# Binder substitutions against Burkholderiales pyridoxamine 5'-phosphate oxidase

Target sequence: MMKTSGAASGMQVAPHGGSVHKWHERLTPMSKPIDLFKEIWHQAKREGTLKHRNAVCVSTVDADGYPNARFVDLKEAEDTGFVFCTHLGSGKAHDIARNPKAAITLWWEHVARQIRIKGLCEPLLPQEADAHWASRLRDAQIATVTFSQSCALDSLESLEGTYARAVAGFGEADIPRPDDWGGFRLRPEYIEFLEFKENRLHRRTAHAMVDGQWHQRFLQP

Starting binder: NKLDEMIFEYILEQAEKVKELYEKAIKSGSEEDFDYFERRLIALIVRVAFFLRRLENPRPEDQ

Predicted starting complex, target first:
């Protein structure tokens, strides 16, 4: 028996009663959770004015077993997983190389949603990284290449001068992807949707991947 | 399998580029060149770590 006195509630608060098999057997065929994620993401992009609608918190496990978390830009959400781009020498990349288990958490207040995702990360193939690099604005590409080679700046004026010289130096030439710029795909095993309600009857729906198929559950707030 | 071969070939290509960056840093002696070499070496180590994990935990869909 794997009971533990719980952090949120007592351990013997079993999942909400009723058989999981019986509950699932009564559900109509449903959209995959990725389709629901994409719908909510489209709503979040349309209904807000905030620039950070693609920002998500990626949590990784460090060498000592502590969580590390930081915001990244979500680049893609498809059946194959959730993509974000980063330098492969970063701390998150080291964590993921050591332990591929990661979580993504996001909160879109303007559409009253929190989404929690857990899964396994894998690096993007070089061709996938090239595609994401090609989609970046040229100014963003120049900034990435220019400052990925420098460790320190003397001042903010030096920052702008360095950037201006880089712009002039590249002219109209294509800007190749830095070989240490890439990304990760988190392949989800668990996705939870929370819709906040003013009456505190928050709607929580969890999806877990079991034997290649998604299984849905409704959770108490 | 072919995906593993492609990943390994990419690692070998990156290793050669890292070697060239080391040689450049030695010739220049500059802190900037050594810092860049080190960042690229770390990235290579990460790629190798993921490749080793793939070999230890093969995915059925990659067969």
């Amino acid at each position: 028996m794997m009971k533990t006195s719980g952090a949120a509630s007592g351990m013997q608060v079993a999942p909400h009663g009723g058989s999981v098999h019986k509950w699932h057997e009564r559900l109509t065929p449903m959209s995959k959770p990725i389709d629901l994620f994409k719908e909510i993401w489209h709503q979040a992009k349309r209904e807000g004015t905030l620039k950070h609608r693609n920002a998500v918190c990626v949590s990784t496990v460090d060498a000592d077993g502590y969580p590390n978390a930081r915001f990244v830009d979500l680049k893609e959400a498809e059946d194959t997983g959730f993509v974000f781009c980063t330098h492969l020498g970063s701390g998150k990349a080291h964590d993921i190389a050591r332990n591929p288990k990661a979580a993504i958490t996001l909160w879109w207040e303007h559409v009253a949603r929190q989404i929690r995702i857990k899964g396994l990360c894998e690096p993007l193939l070089p061709q996938e990284a090239d595609a994401h690099w090609a989609s970046r604005l040229r100014d963003a590409q120049i900034a990435t290449v220019t400052f990925s080679q420098s460790c320190a700046l003397d001042s903010l004026e030096s920052l702008e001068g360095t950037y201006a010289r880089a712009v002039a130096g590249f002219g109209e030439a294509d800007i190749p992807r830095p070989d240490d710029w890439g990304g990760f795909r988190l392949r989800p095993e668990y996705i939870e949707f929370l819709e906040f309600k003013e009456n505190r009857l928050h709607r929580r729906t969890a999806h877990a991947m079991v034997d290649g198929q998604w299984h849905q559950r409704f959770l108490q707030p | 399998n072919k995906l593993d071969e492609m990943i390994f070939e990419y690692i070998l290509e990156q290793a050669e580029k890292v070697k060239e960056l080391y040689e450049k840093a030695i010739k220049s002696g500059s802190e900037e060149d050594f810092d860049y070499f080190e960042r690229r070496l770390i990235a290579l180590i990460v790629r190798v770590a993921f490749f080793l994990r793939r070999l230890e935990n093969p995915r059925p869909e990659d067969q």

All structures and outcomes here are model predictions, untested by experiment.

## Candidate 1

Q: The starting binder is the first template, or best design so far. Its V46 and F50, in helix 2, touch target A97, with F50 also meeting I96, P123 and F184. Binder loop residue R59 pairs with target E122. Does V46L/F50I/R59Y improve predicted binding?

A: No, predicted binding is weaker. The model cannot place this candidate reliably, so its contacts are unknown. Losing both an aromatic ring and a salt bridge may contribute.

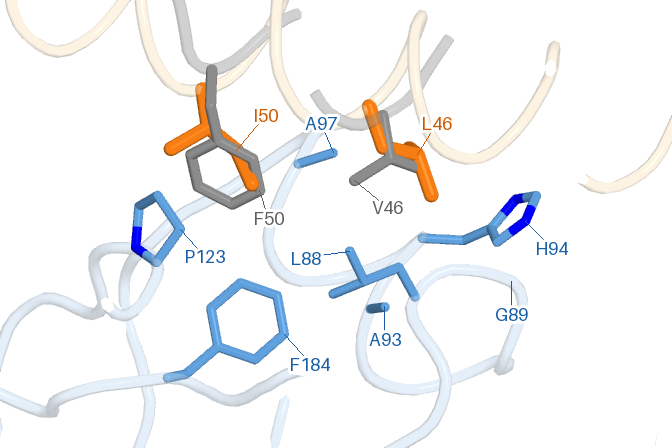
F50I/V46L near target A97, P123 and F184, with old side chains gray, new ones orange and target residues blue. Here and below, any dashes link polar atoms that lie close in one sampled model; a bond that most other predictions lack is treated as absent in the text.

## Candidate 2

Q: Binder Q14, in helix 1, touches target D179, while binder R59 lies between target E122 and R187. Is Q14S/R59L tolerated without loss of predicted affinity?

A: No, predicted affinity falls, and the binding position is again uncertain. Leucine cannot pair with glutamate, and serine has less reach than glutamine, so either could matter.

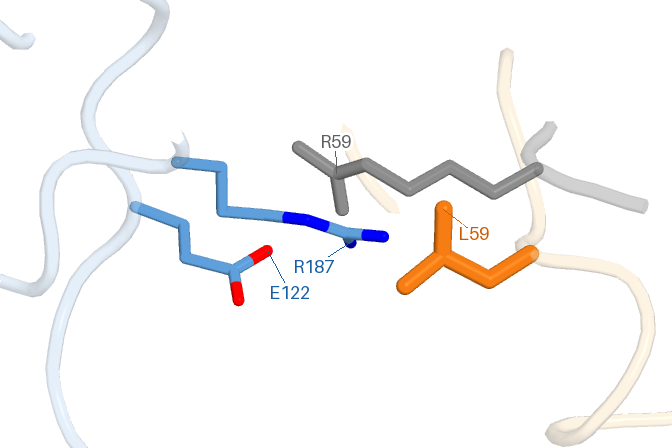
R59L beside target E122 and R187.

## Candidate 3

Q: Binder I45, in helix 2, has no consistent target partner, while F50 covers a largely nonpolar target patch. Does I45D/F50W leave predicted binding unchanged?

A: No, it rises greatly, and this becomes the template. Binder W50 meets target P123 and L125 and hydrogen-bonds to E122, while D45 only grazes target A97. Binder V46 gains target P123 and F184, and binder R39 pairs with target D180. Tryptophan's broad ring and hydrogen-bond donor plausibly suit this mixed surface, though D45 may also contribute.

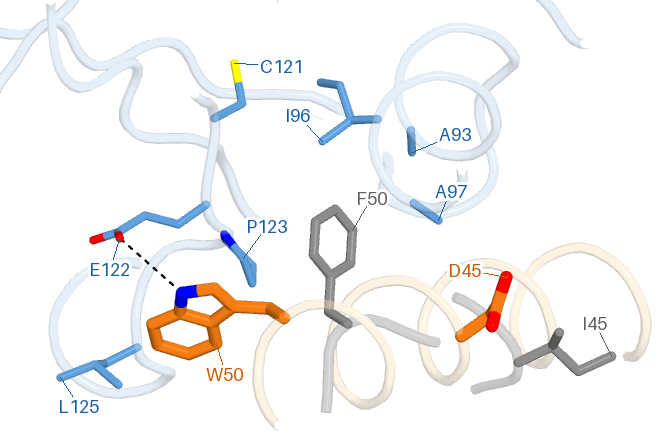
F50W/I45D near target A97, E122, P123 and L125.

## Candidate 4

Q: Binder V46 nestles among target A93, A97, P123 and F184, and binder R59 pairs with target E122. Is the binder expected to attach better after V46I/R59I?

A: No, it is expected to attach far less well. Binder I46 misses target P123, I59 finds no lasting partner, and binder L3 and A49 also lose contact. The extra carbon at 46 may crowd a snug site, while isoleucine at 59 forfeits the salt bridge.

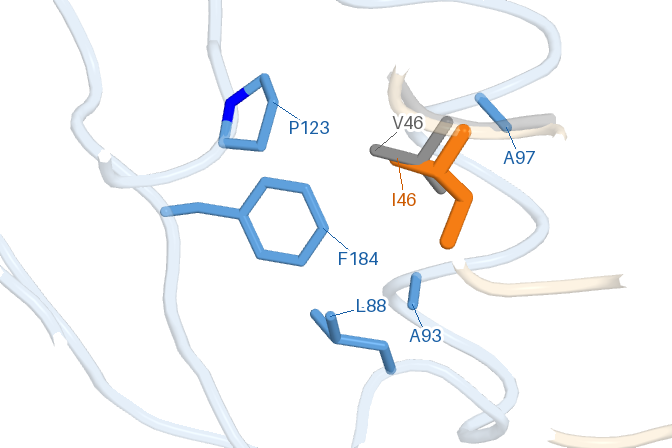
V46I among target A93, A97, P123 and F184.

## Candidate 5

Q: Binder I7, in helix 1, brushes target L125. Binder R40, in helix 2, lies against target D179 and D180, forming a salt bridge with D179. Does predicted affinity survive I7A/R40K?

A: No, it drops sharply, and no dependable pose emerges. Lysine keeps the charge but lacks arginine's flat, multiply hydrogen-bonding tip. Alanine might also loosen the binder's own helix packing.

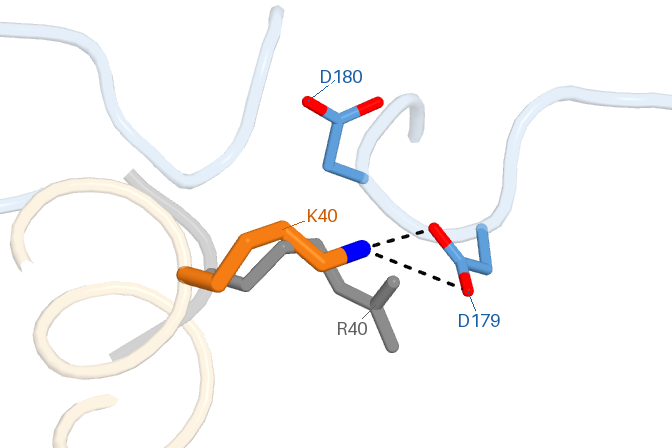
R40K beside target D179 and D180.

## Candidate 6

Q: In binder helix 1, Y10 touches target P126 and K17 pairs with target D179. In helix 2, R47 touches target P123 and hydrogen-bonds to the L124 backbone. Does modelled binding stay the same with Y10L/K17D/R47W?

A: No, it goes up, giving a new template. Binder L10 keeps target P126, and W47 rests against target L88 and P123. Covering these nonpolar residues may outweigh the like charges of binder D17 and target D179, and the loss of W50's hydrogen bond.

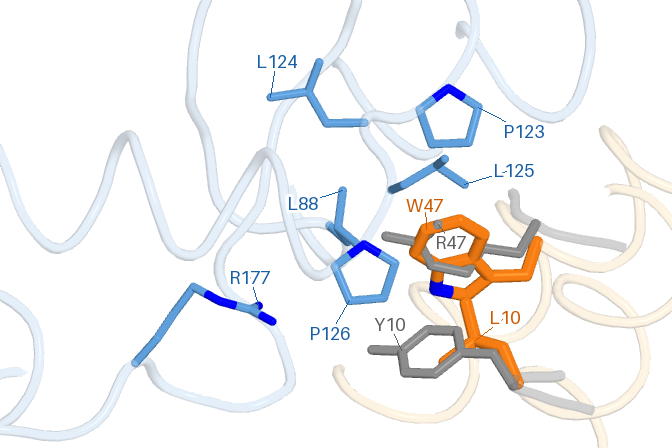
R47W/Y10L near target L88, P123 and P126.

## Candidate 7

Q: Binder I42, in helix 2, touches target G89 and H94, while binder W50 spans target E122, P123 and L125. Does I42V/W50L tighten predicted binding?

A: No, it is predicted to be much weaker. Binder V42 reaches only target G89, and L50 meets target A97 and P123. Binder V46 also loses target P123 and F184. The smaller side chains probably leave the central interface underfilled.

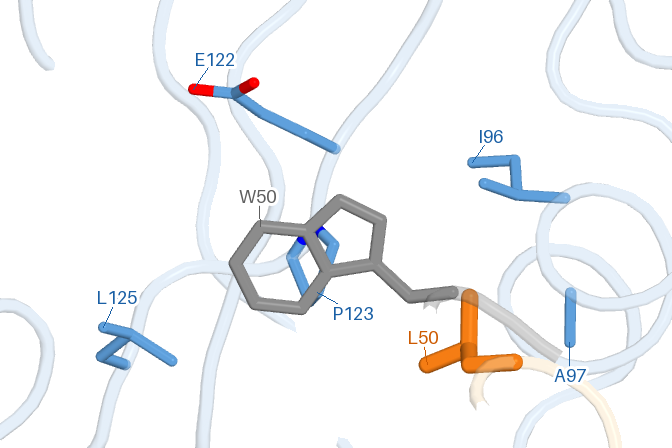
W50L near target A97, E122, P123 and L125.

## Candidate 8

Q: Binder R40 faces target D179 and D180, and binder A49, in helix 2, sits against target A97. Is R40Y/A49M accommodated without a predicted cost?

A: No, much of the predicted affinity is lost. The binder shifts, bringing Y40 to target P100 and M49 to target L125 and P126. Removing a salt bridge while enlarging a small contact residue may make the original placement unfavorable.

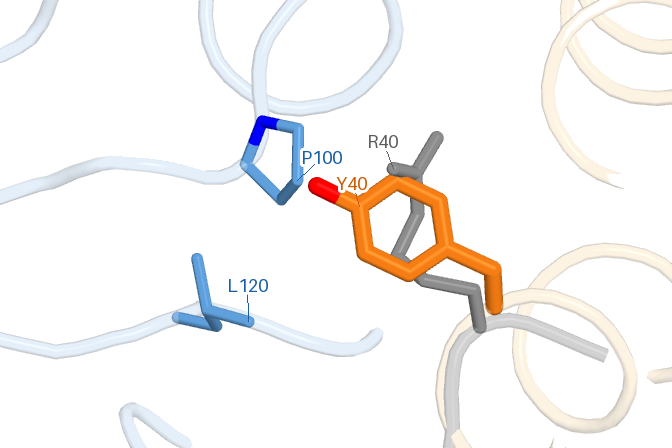
R40Y near target P100 and L120, with the old binder overlaid on the new pose.

## Candidate 9

Q: Binder A43, in helix 2, and W47 both touch target L88, with W47 also covering P123. Does A43Q/W47L leave computed binding as it is?

A: No, it falls steeply, and the model settles on no reliable arrangement. Glutamine may be too large and polar beside target L88, and leucine offers less surface than tryptophan.

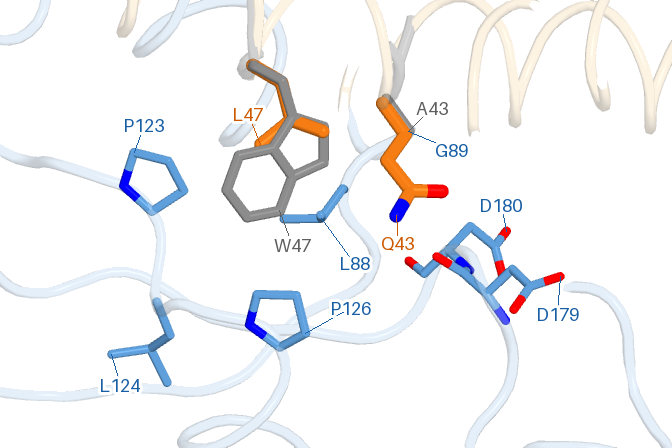
A43Q/W47L near target L88 and P123, with the candidate overlaid on the earlier design's pose.

## Candidate 10

Q: Binder A49 meets target A97, and neighboring W50 covers target E122, P123 and L125. Should the binder attach better with A49R/W50L, according to the model?

A: No, predicted attachment is far poorer, with no trustworthy pose. A long, charged arginine may not fit where alanine does. However, W50L also appears in candidate 7, so the loss cannot be assigned to arginine alone.

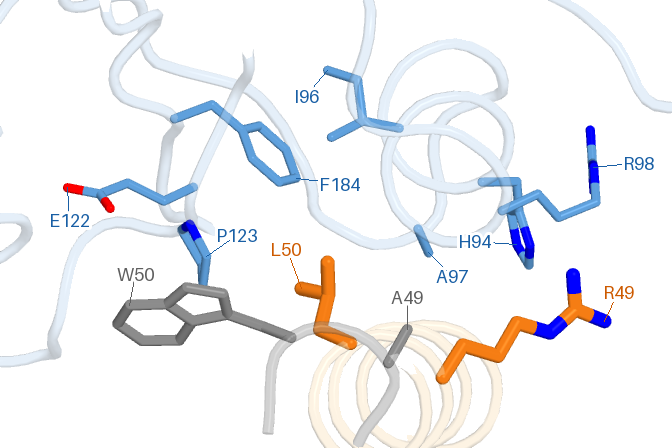
W50L/A49R near target A97, E122 and P123.

## Candidate 11

Q: Binder D17 lies near target D179, and binder W50 reaches target L125. Binder R53, in helix 2, touches target P100 and hydrogen-bonds to the A97 backbone. Is predicted affinity preserved with D17E/W50F/R53K?

A: No, it decreases greatly. Binder E17 still faces a like charge, F50 misses target L125, and K53 keeps target P100 without the hydrogen bond. Binder W47 trades target L88 for L125 and P126. The smaller side chains at 50 and 53 may together give up too much contact.

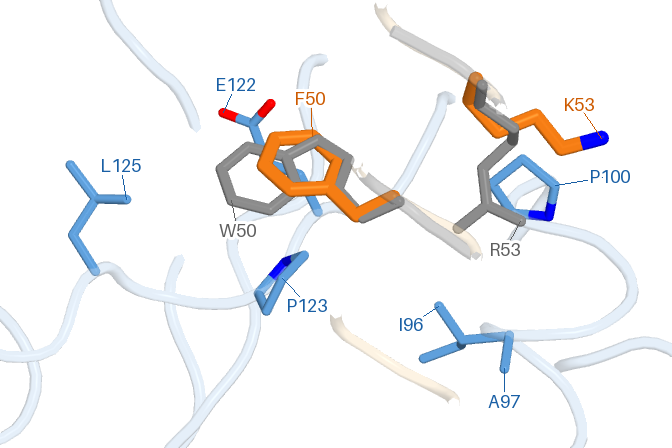
W50F/R53K near target A97, P100, P123 and L125.

## Candidate 12

Q: Binder A43 touches target L88, while binder R53 engages target A97 and P100. Is A43T/R53M neutral for predicted binding?

A: No, it brings a large predicted loss, despite a new salt bridge from binder E61 to target R187. Binder T43 keeps target L88, but W47 moves from it to L125, perhaps displaced by threonine's branch. Binder M53 retains target P100 without the backbone hydrogen bond.

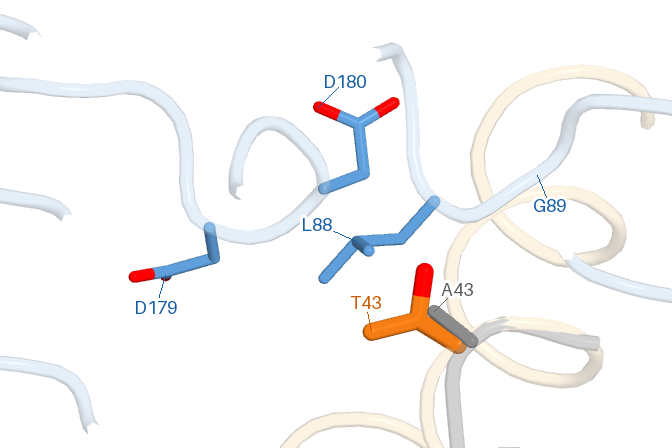
A43T near target L88 and G89.

## Candidate 13

Q: Binder I42 touches target G89 and H94, binder V46 meets target A93, P123 and F184, and binder R53 engages target A97 and P100. Does I42N/V46I/R53M strengthen modelled attachment?

A: No, it weakens greatly, and the pose is unresolved. Asparagine makes a nonpolar contact polar, which may hurt. V46I and R53M each occur in earlier weakened candidates, so the cause remains ambiguous.

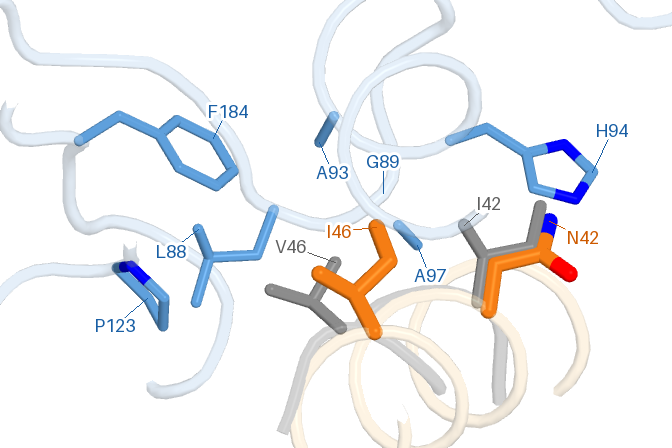
V46I/I42N near target G89, H94, P123 and F184, with the candidate overlaid on the earlier design's pose.

## Candidate 14

Q: Binder R39, in helix 2, pairs with target D180, and binder W47 covers target L88 and P123. Is R39Y/W47H tolerated in the prediction?

A: No, predicted affinity is much lower. Binder Y39 touches target G89 and hydrogen-bonds to D180, but H47 keeps only target P123, and binder R40 loses target D179. The new hydrogen bonds, including one from binder W50 to target E122, apparently cannot replace the lost salt bridges and nonpolar coverage.

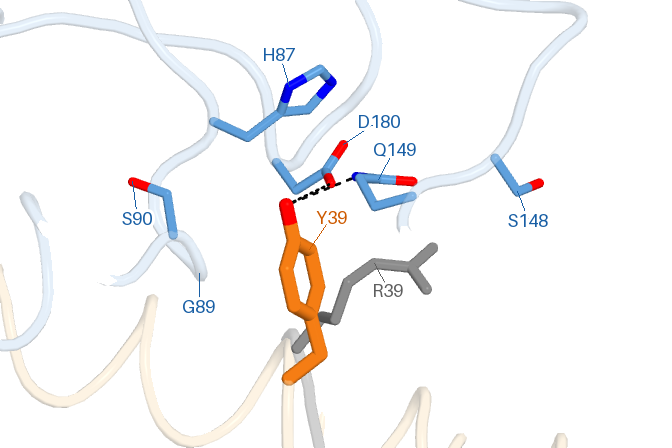
R39Y near target G89, S148 and D180.

## Candidate 15

Q: Binder L10 rests against target P126, and binder R40 pairs with target D179. Does L10R/R40Y leave predicted binding unchanged?

A: No, it goes down. Binder R10 hydrogen-bonds to the target D179 backbone but approaches positively charged R177. Binder Y40 touches only target D180. Repulsion and the missing salt bridge probably outweigh binder W47's added contact with target P126.

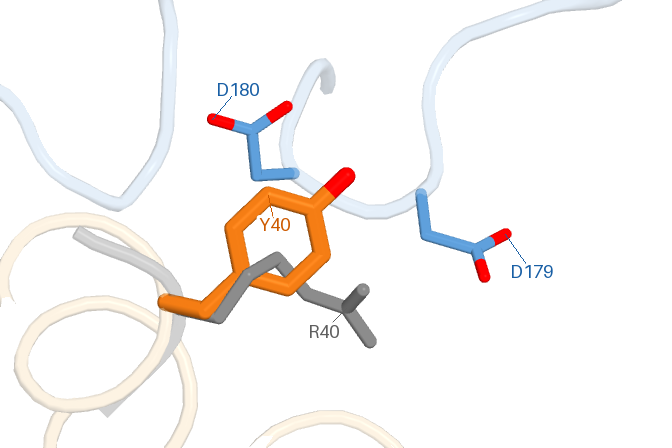
R40Y beside target D179 and D180.

## Candidate 16

Q: Binder I42 meets target G89 and H94, and binder A49 meets target A97. Is attachment predicted to improve with I42V/A49P?

A: No, it is predicted to worsen greatly. Both positions keep their partners, although binder L3 loses target L125 and binder V46 loses target A93. The contacts explain little here. Proline lacks a backbone NH and may distort helix 2.

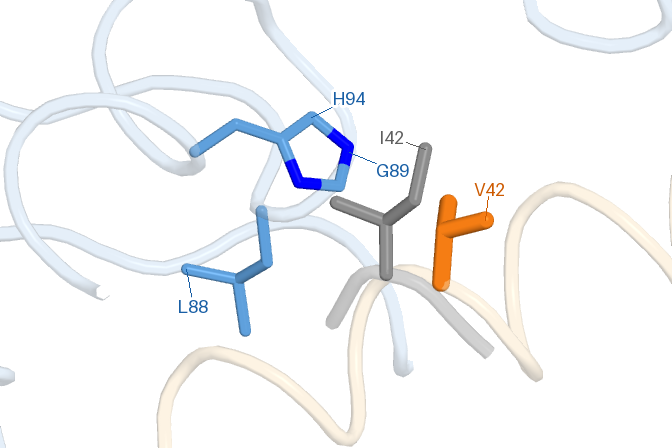
I42V near target G89 and H94.

## Candidate 17

Q: Binder W50 spans target E122, P123 and L125, while binder R53 touches target P100 and hydrogen-bonds to the A97 backbone. Is W50F/R53F tolerated without loss of predicted affinity?

A: Yes, predicted affinity is about the same, and the template stays. Binder F50 misses target L125, and W47 swaps target L88 for P126, but F53 reaches both target P100 and L120. That added nonpolar contact may offset the losses, something K53 in candidate 11 does not offer.

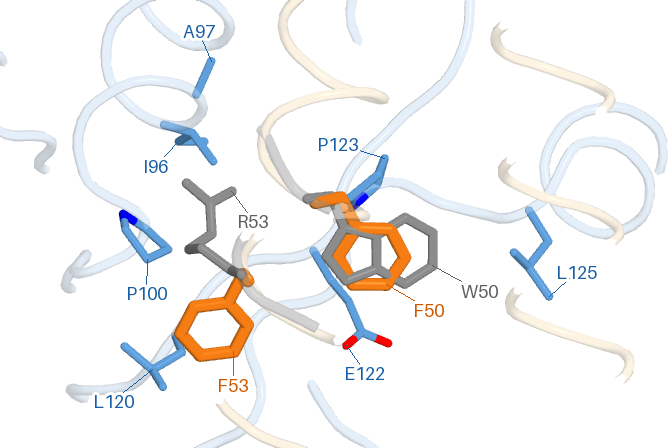
W50F/R53F near target P100, L120, E122 and P123.

## Candidate 18

Q: Binder D17 faces the like charge of target D179, and binder W50 touches target E122 without a hydrogen bond. Does computed binding stay level with D17K/W50Y?

A: No, it rises, and this becomes the template. Binder K17 restores the salt bridge to target D179, while Y50 keeps target P123 and hydrogen-bonds to E122. Binder W47 gains target L125 and Y36 gains target Q149, though binder R39 loses its salt bridge. Better charge matching and tyrosine's hydroxyl may both help.

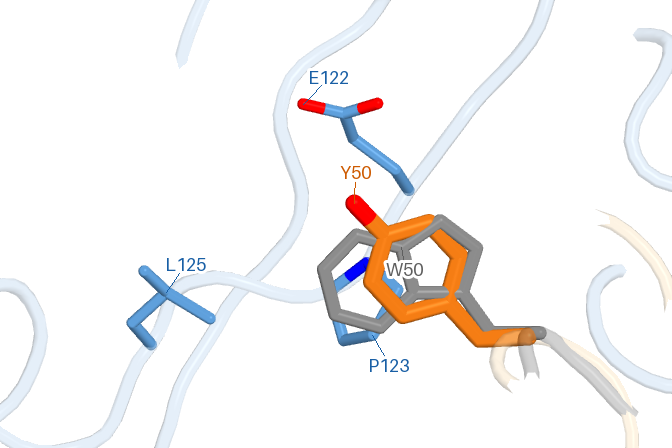
W50Y near target E122, P123 and L125.

## The resulting binder

Candidate 18 is the best overall, with a confidently modelled interface and far stronger predicted binding than the start. It carries Y10L/I45D/R47W/F50Y, with position 17 back to lysine.

Final sequence: NKLDEMIFELILEQAEKVKELYEKAIKSGSEEDFDYFERRLIALDVWVAYFLRRLENPRPEDQ

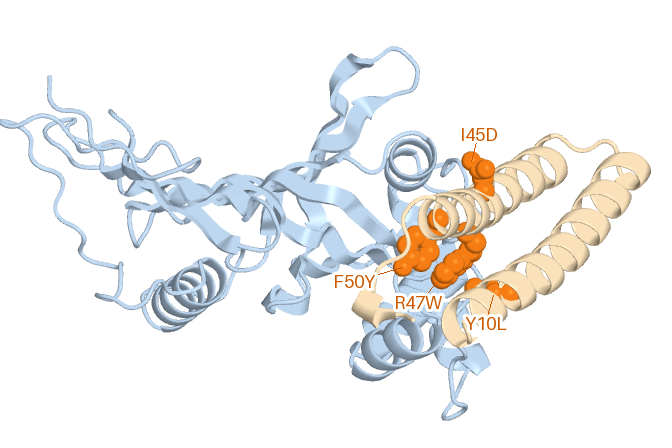
The final complex, with the target pale blue, the binder pale orange and side chains that differ from the start as orange spheres.

## What this target wants

Every candidate combines substitutions, so individual preferences remain inferences. The predictions favor a nonpolar center on binder helix 2: isoleucine at 42 against target G89 and H94, valine at 46 against target A93, P123 and F184, and alanines at 43 and 49 against target L88 and A97. Binder 47 suits tryptophan, covering target L88, P123, L125 and P126. Binder 50 suits an aromatic ring beside target P123, preferably one that can hydrogen-bond to E122. In helix 1, binder L3, M6 and L10 extend the nonpolar contact over target L125 and P126.

Around this center, the predictions favor positive charges, with binder K17 and R40 facing target D179 and binder R59 facing target E122. Binder R39 and R53 hydrogen-bond to the target backbone at S148 and A97, though phenylalanine at 53 is tolerated alongside F50.

The predictions discourage enlarging binder 43, 46 or 49, shrinking 42 or 47, putting an aliphatic side chain at 50, placing proline within helix 2, and replacing the arginines at 39, 40 or 59.